# Nanobody recognition of a bacterial anticodon-binding domain

An exposed patch of aromatic and aliphatic side chains interspersed with charges poses a double problem: a binder must cover the nonpolar surface without stranding charged groups away from water. The site examined here, on a bacterial anticodon-binding domain-containing protein, presented such a patch across a helix, a strand and nearby loops.

Target sequence: MVEKYHDDKGIIWPESVAPYQVHLIGLDLKDKSIKSKVFKVYKELLDKNVDVLFDDREEVTAGEKFADADLIGIPIRLVVSKRTDNQVEFKKRTDKKTELLALDDIIGRL

Starting nanobody: DVQLQASGGGSVQAGGSLRLSCVASQNLDRFFFMGWYRQVPGSQRERVALIWDDLIDYAGSVEGRFTISRDNAKNSIYLQMNNLKPEDSAVYYCRAVRRFSYWGQGTQVTVSS

In silico complex, binder last:
């Protein structure tokens, strides 16, 4: 039974019992450059045995993906987009701020 | 639920070849990542090869010797392993990833010097 942690946007899983540690979102996965960057991020996470929920939907808006991420409540959200260039957006579910970090820095925090 | 069956392991002399197969119970189009991992006792599983559509990655230790491929008609991925070395000896696992990560049961590869 899941601990009842939530807010008005959805579930907030405590890290110790979350079914996944990372929610990975790619924005514009039809773009080969973005797809390649997502591939690199995901393989690094898999190498560290991080449990990842990947949002691979191509026809869904960015806002919709973010709302779904809040609803599902995975502790850490990573976003790869054209605007992130060679970095990745990092956000904890309970924080209001996002950070733009190099992949190596993100891996070090996991 | 998704089931993966890996096969094709065995014993071979150094320099030899083996071909591993992994058959999925569902169409491969339902997965975005599939690949092969290997593990020796007492060590963590390590990535050997990963494929997503036309994007392929190999571990440095196997690049140029191993080839991953996909056959959607047979719901299968393969690992062609050439010029095998004793350090390639391990249990090899296939993995398929969509929202969940699914693992096959391992297939043993043993390379004699």
């Amino acid at each position: 039974m899941v601990e009842k942690y939530h807010d008005d946007k959805g579930i907030i899983w405590p890290e110790s019992v979350a079914p996944y540690q990372v929610h990975l979102i790619g924005l514009d996965l039809k773009d080969k450059s973005i797809k390649s960057k997502v591939f690199k991020v995901y393989k690094e996470l898999l190498d560290k045995n991080v449990d990842v929920l990947f949002d691979d939907r191509e026809e869904v808006t960015a806002g919709e993906k973010f709302a779904d991420a809040d609803l599902i409540g995975i502790p850490i959200r990573l976003v790869v987009s054209k605007r992130t260039d060679n970095q990745v957006e990092f956000k904890k579910r309970t924080d209001k701020k996002t950070e733009l970090l190099a992949l190596d820095d993100i891996i070090g925090r996991l | 639920d998704v089931q993966l069956q890996a096969s094709g392991g065995g014993s071979v002399q150094a320099g030899g070849s083996l071909r591993l197969s992994c058959v999925a119970s569902q169409n491969l189009d339902r997965f975005f990542f599939m690949g092969w991992y290997r593990q020796v006792p007492g060590s963590q599983r390590e990535r050997v090869a990963l494929i997503w559509d036309d994007l392929i990655d190999y571990a440095g230790s196997v690049e140029g010797r191993f080839t991953i491929s996909r056959d959607n008609a047979k719901n299968s991925i393969y690992l062609q392993m050439n010029n095998l070395k004793p350090e390639d000896s391990a249990v090899y696992y296939c993995r398929a990833v969509r929202r969940f990560s699914y693992w096959g049961q391992g297939t043993q590869v043993t390379v004699s010097s």

All structures and binding outcomes were computed, and no affinity measurements support them. Residues are numbered sequentially along each chain, without an antibody numbering scheme. Mutations always refer to the nanobody, and each round was compared with the baseline, the best design up to that point.

## CDR3 and the surface around target Y42

Round 1 combined V97H+F100W, and the predicted effect was neutral. V97 had only grazed target Y42, whereas histidine packed against target Y42 and V52 and hydrogen-bonded to Y42 and the V52 backbone. Tryptophan rested on target Y20, as phenylalanine had. The gains may have been offset in CDR2, where W52 lost target F54 and D54 lost its salt bridge to target K32.

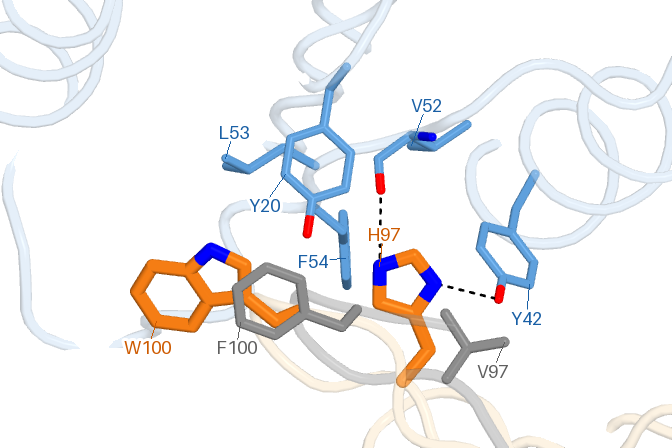
V97H+F100W near target Y20, Y42 and V52, with old side chains in gray, new ones in orange and target residues in blue. Dashes in these pictures mark polar contacts in a single prediction; only those that persist from model to model count as bonds in the text.

R95N, in round 2, made no appreciable predicted difference. The shorter asparagine gave up arginine's packing on target L46, but nanobody Y37 took up contact with that leucine, possibly compensating.

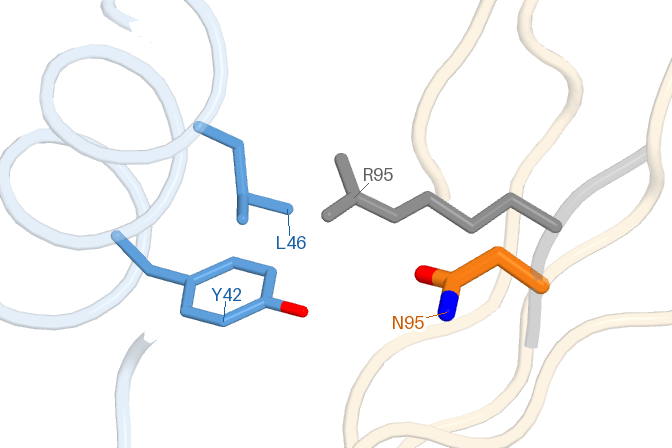
R95N beside target Y42 and L46.

Round 3 introduced R98K, with essentially no predicted effect. Both cationic side chains lay at the fringe of target Y42. The salt bridge from nanobody D54 to target K32 disappeared for the third time without a net cost, suggesting that it contributed little.

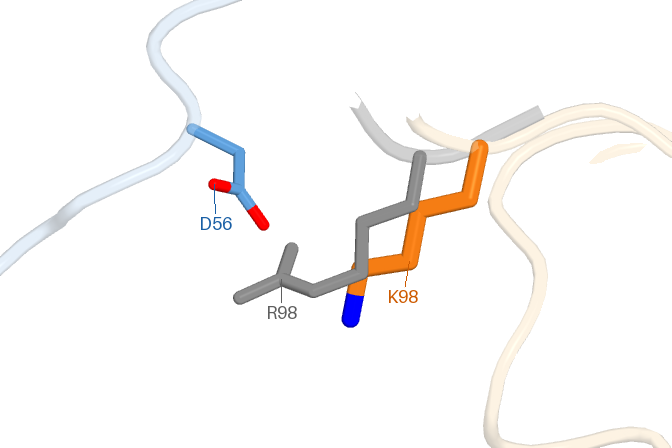
R98K shown with target D56.

## CDR2 along the target helix

In round 4, D53N had a strongly negative predicted effect. Aspartate had packed against target K35 and formed a salt bridge with it, while the variant could not be placed reliably on the target. Because asparagine is similar in size but neutral, this single mutation pointed to a need for the charge.

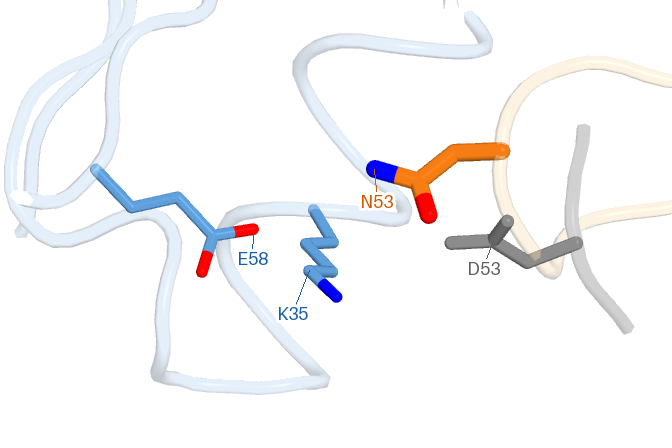
D53N near target K35 and E58.

For L55I+D57T in round 5, the predicted effect was also sharply negative, and no credible complex emerged. L55 had lain against target K35 and F39, and D57 had packed on target F39 and K43 while pairing with the lysine's charge. Branching near the backbone or loss of the salt bridge could have been responsible, but the mutations were not tested separately.

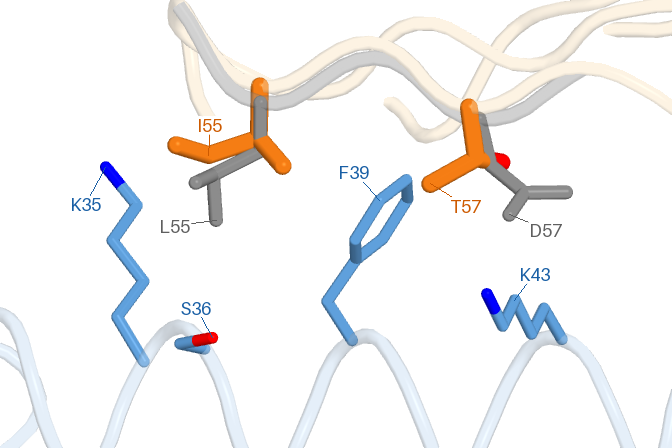
L55I+D57T laid onto the earlier pose, with target K35, F39 and K43.

Round 6 paired D53R+I56L and produced a large negative predicted effect, leaving the binding mode unresolved. I56 had made only marginal contact with target F39. Arginine replaced the acidic partner of target K35 with a like charge, a plausible cause given round 4, although the leucine may have contributed.

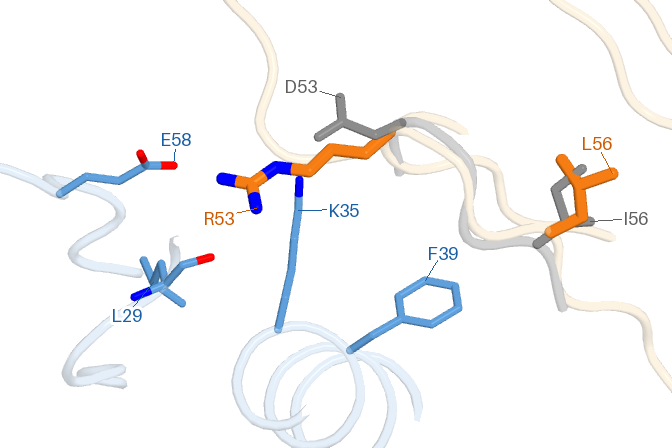
D53R+I56L laid onto the earlier pose, near target K35, F39 and E58.

The predicted effect of D54N+D57N in round 7 was heavily negative, again without a dependable pose. The pair neutralized the partners of target K32 and K43, respectively. Since the K32 bridge had been lost harmlessly before, suspicion fell more on position 57.

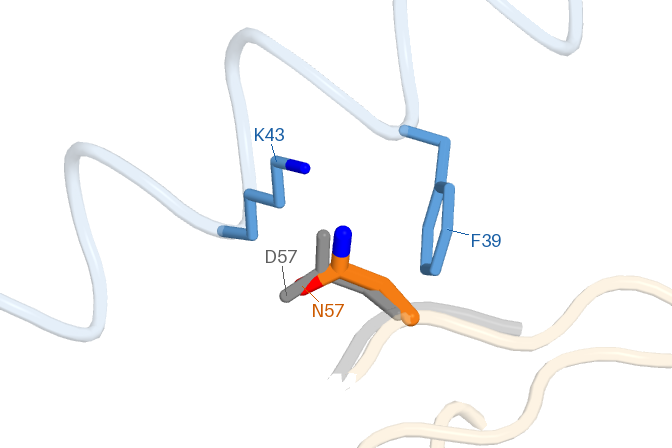
D57N laid onto the earlier pose, with target F39 and K43.

## The target strand and its flanking surfaces

Round 8 tested V97P+R98N, and the predicted effect was positive. Both original residues had merely brushed target Y42. Proline packed on that ring and made a backbone-to-backbone hydrogen bond with target F54, while asparagine packed against and hydrogen-bonded to target D56. In the nanobody framework, Y37 gained a hydrogen bond to target Y42, and both Y37 and R47 reached target L46.

Proline may have stiffened the loop in a shape suited to the strand, though neither mutation could be credited alone. Both were carried into the new baseline.

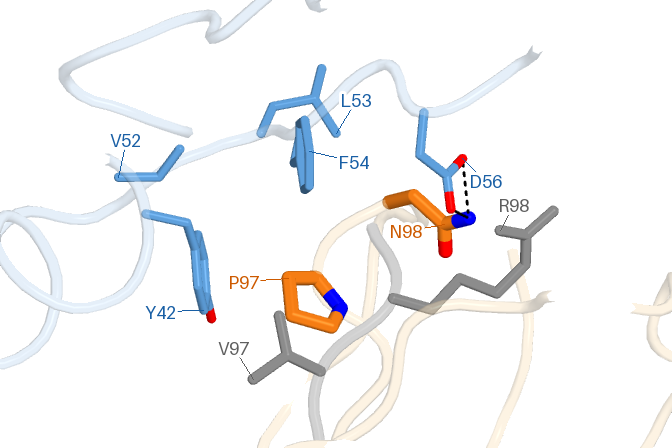
V97P+R98N beside target Y42, F54 and D56.

I56T followed in round 9, with a negative predicted effect. Threonine, like isoleucine, scarcely reached target F39, so its own contacts did not explain the decline. The framework contacts gained in round 8 disappeared, perhaps because the smaller, more polar residue altered the support for CDR2.

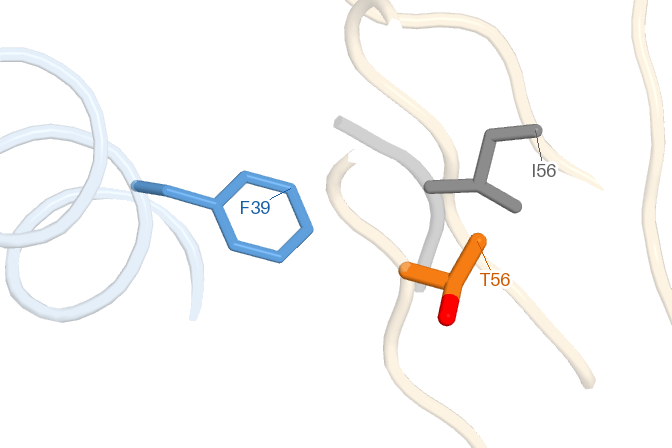
I56T near target F39.

In round 10, R99P+S101L was negative in its predicted effect. Proline packed on target L53 and I72 but, lacking a backbone NH, did not retain the hydrogen bond from R99's backbone to target Y20. Position 101 remained peripheral. Nanobody P97 also lost target Y42, and N98 lost its hydrogen bond to target D56, suggesting that the loop had been disturbed.

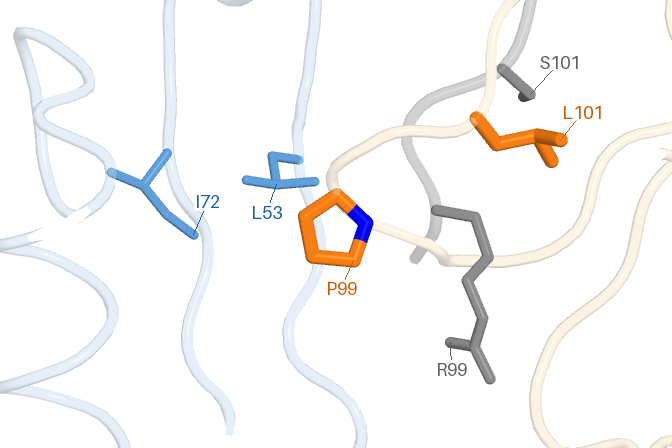
R99P+S101L with target L53 and I72.

Round 11 brought F33Y+F100M and a severely negative predicted effect, with no trustworthy placement of the nanobody. F33 in CDR1 had sat against target F39, Y42 and F54, and F100 against target P19, Y20 and L53. An added hydroxyl might have crowded the aromatic cluster, but the loss of the ring at position 100 could not be excluded as a cause.

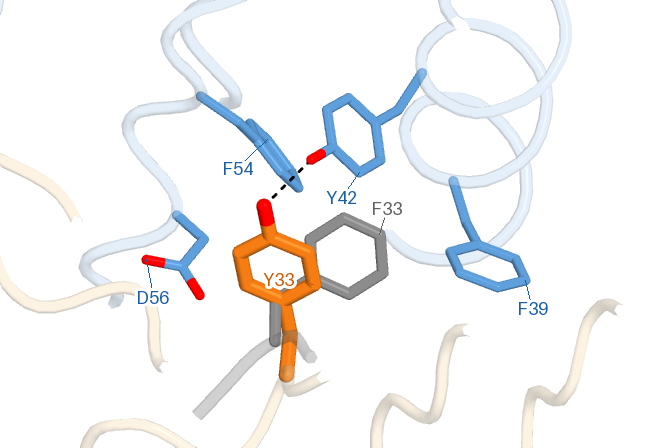
F33Y among target F39, Y42, F54 and D56.

With P97T+F100P in round 12, predicted binding was about unchanged, although the pose shifted. Threonine kept the packing on target Y42 without the backbone bond to target F54, and P100 surrendered most of phenylalanine's contacts. New interactions, including a salt bridge from nanobody R99 to target D56, may have balanced these losses. The baseline was retained.

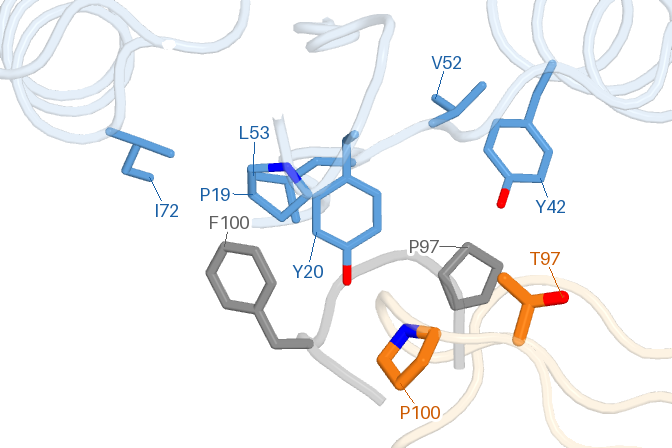
P97T+F100P near target Y20, Y42 and L53.

## The helix face from target F39 to D47

Round 13 applied L50E+D57Y, for a neutral predicted effect. Glutamate gave up leucine's contact with target F39 but kept target Y42 and added a hydrogen bond to it. Tyrosine exchanged the salt bridge to target K43 for broader packing across target F39, K43 and L46. An acid at position 57 was therefore dispensable in this combination, possibly because the ring covered enough nonpolar surface to compensate.

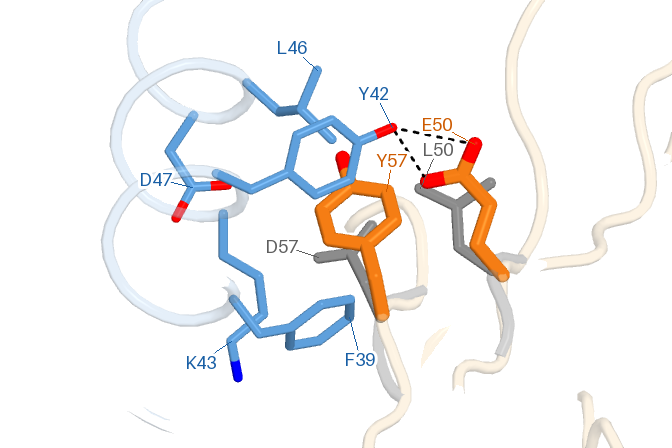
L50E+D57Y near target F39, Y42, K43 and L46, with the old binder laid onto the new pose.

## Contacts around target F54

N98W, the sole mutation in round 14, had a positive predicted effect and entered the baseline. Asparagine had engaged target D56, whereas tryptophan spread over target H23, L53, F54, D55, R57 and I72. Burial of the broad indole ring probably outweighed the lost hydrogen bond. Nanobody P97 also gained packing on target F54.

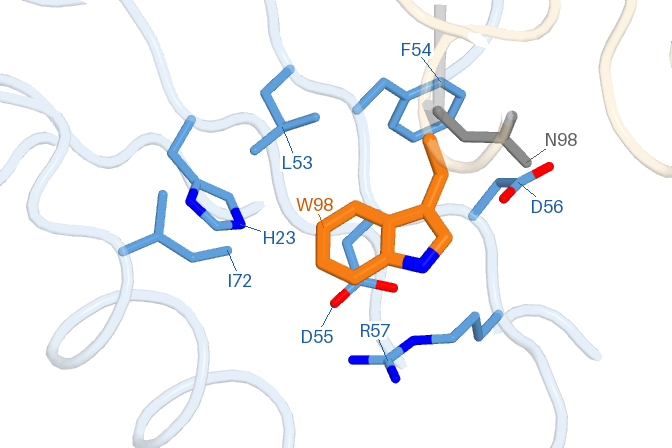
N98W against target H23, L53, F54, R57 and I72.

Round 15 made P97F, and the predicted effect was strongly negative. Phenylalanine kept target Y42 and reached target L46 but lost target F54. The pose shifted, and nanobody F33 lost both its packing and its backbone hydrogen bond to target D56. Valine, histidine and threonine had been accommodated in other backgrounds, so the larger ring, perhaps together with the loss of proline's rigidity, was the likely problem.

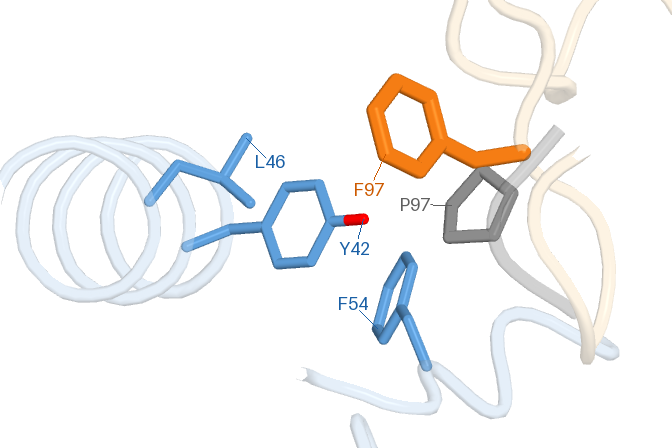
P97F beside target Y42, L46 and F54.

F33V+W98N, in round 16, gave a positive predicted effect and became the baseline. Valine relinquished target F39 but kept target Y42, F54 and D56, including the backbone hydrogen bond. In a shifted pose, N98 traded tryptophan's wide coverage for packing on target F54 and hydrogen bonds to target Y42 and the F54 backbone. Nanobody R99 formed a salt bridge with target D56.

Restoring asparagine left this design only F33V away from the round 8 baseline, which it also surpassed. That comparison isolated a benefit of valine, which may have let the loops settle better around the target's aromatic rings.

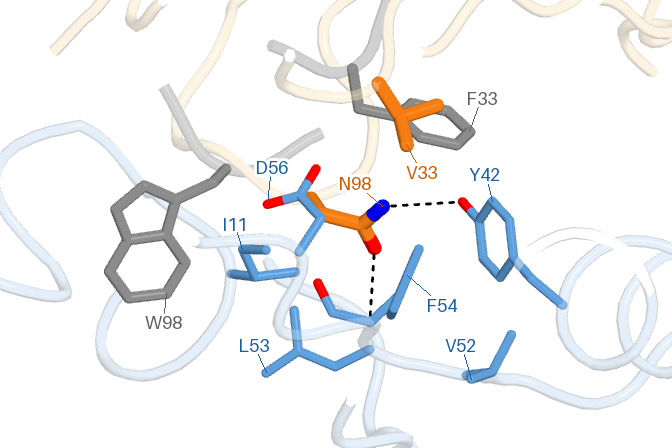
F33V+W98N near target Y42, F54 and D56, with the old binder laid onto the new pose.

Round 17 examined L50F+D57E, whose predicted effect was markedly negative and left the pose undetermined. L50 had only skimmed target F39, Y42 and L46, while D57 still paired with target K43. Glutamate preserved the charge, so its extra length or the bulk of phenylalanine may have spoiled the fit.

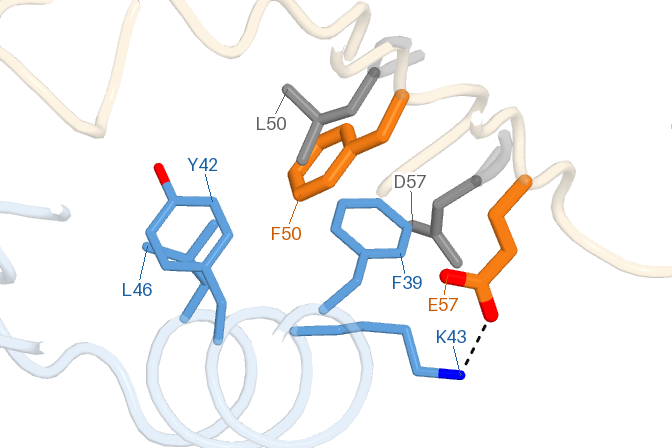
L50F+D57E near target F39, Y42, K43 and L46.

## What the target wants from a binder

The best design came from round 16 and carried F33V+V97P+R98N relative to the start. Its modelled interface was confident, and its predicted binding was far better than that of the starting nanobody.

Final nanobody: DVQLQASGGGSVQAGGSLRLSCVASQNLDRFFVMGWYRQVPGSQRERVALIWDDLIDYAGSVEGRFTISRDNAKNSIYLQMNNLKPEDSAVYYCRAPNRFSYWGQGTQVTVSS

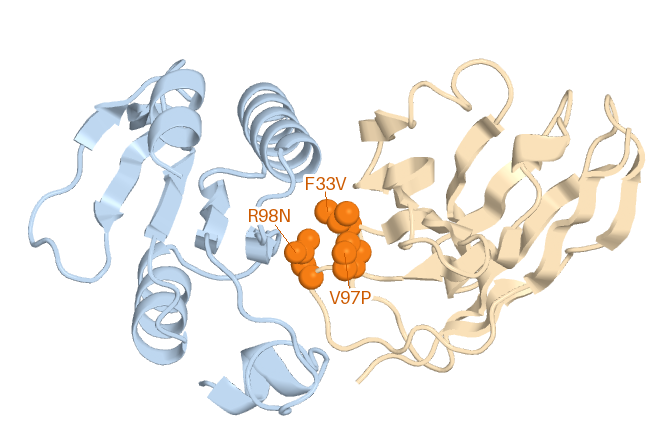
The whole final complex, with the target in pale blue, the binder in pale orange and side chains that differ from the start as orange spheres.

Along the helix, the predictions favored nonpolar packing bordered by charge pairs. Nanobody W52 covered target L29, K35, V38, F39, F54 and D56, and L55 lay on target K35 and F39. Nanobody D53, D57 and R47 paired with target K35, K43 and D47, respectively. W52 and R47 were never varied, so their importance was inferred from contacts alone. The clearest requirement was the acid at position 53, despite nearby target E58. Position 57 accepted aspartate or, alongside L50E, tyrosine.

Near the strand, the predictions favored a small hydrophobic residue at nanobody position 33 and a compact one such as proline at 97. Position 98 suited either asparagine, hydrogen-bonding to the target, or tryptophan, which did better when F33 was present. Arginine at 99 supplied a partner for target D56. The changes to avoid were neutralizing D53, making I56 smaller and polar, placing phenylalanine at 97, and enlarging positions 50 and 57 together with L50F+D57E.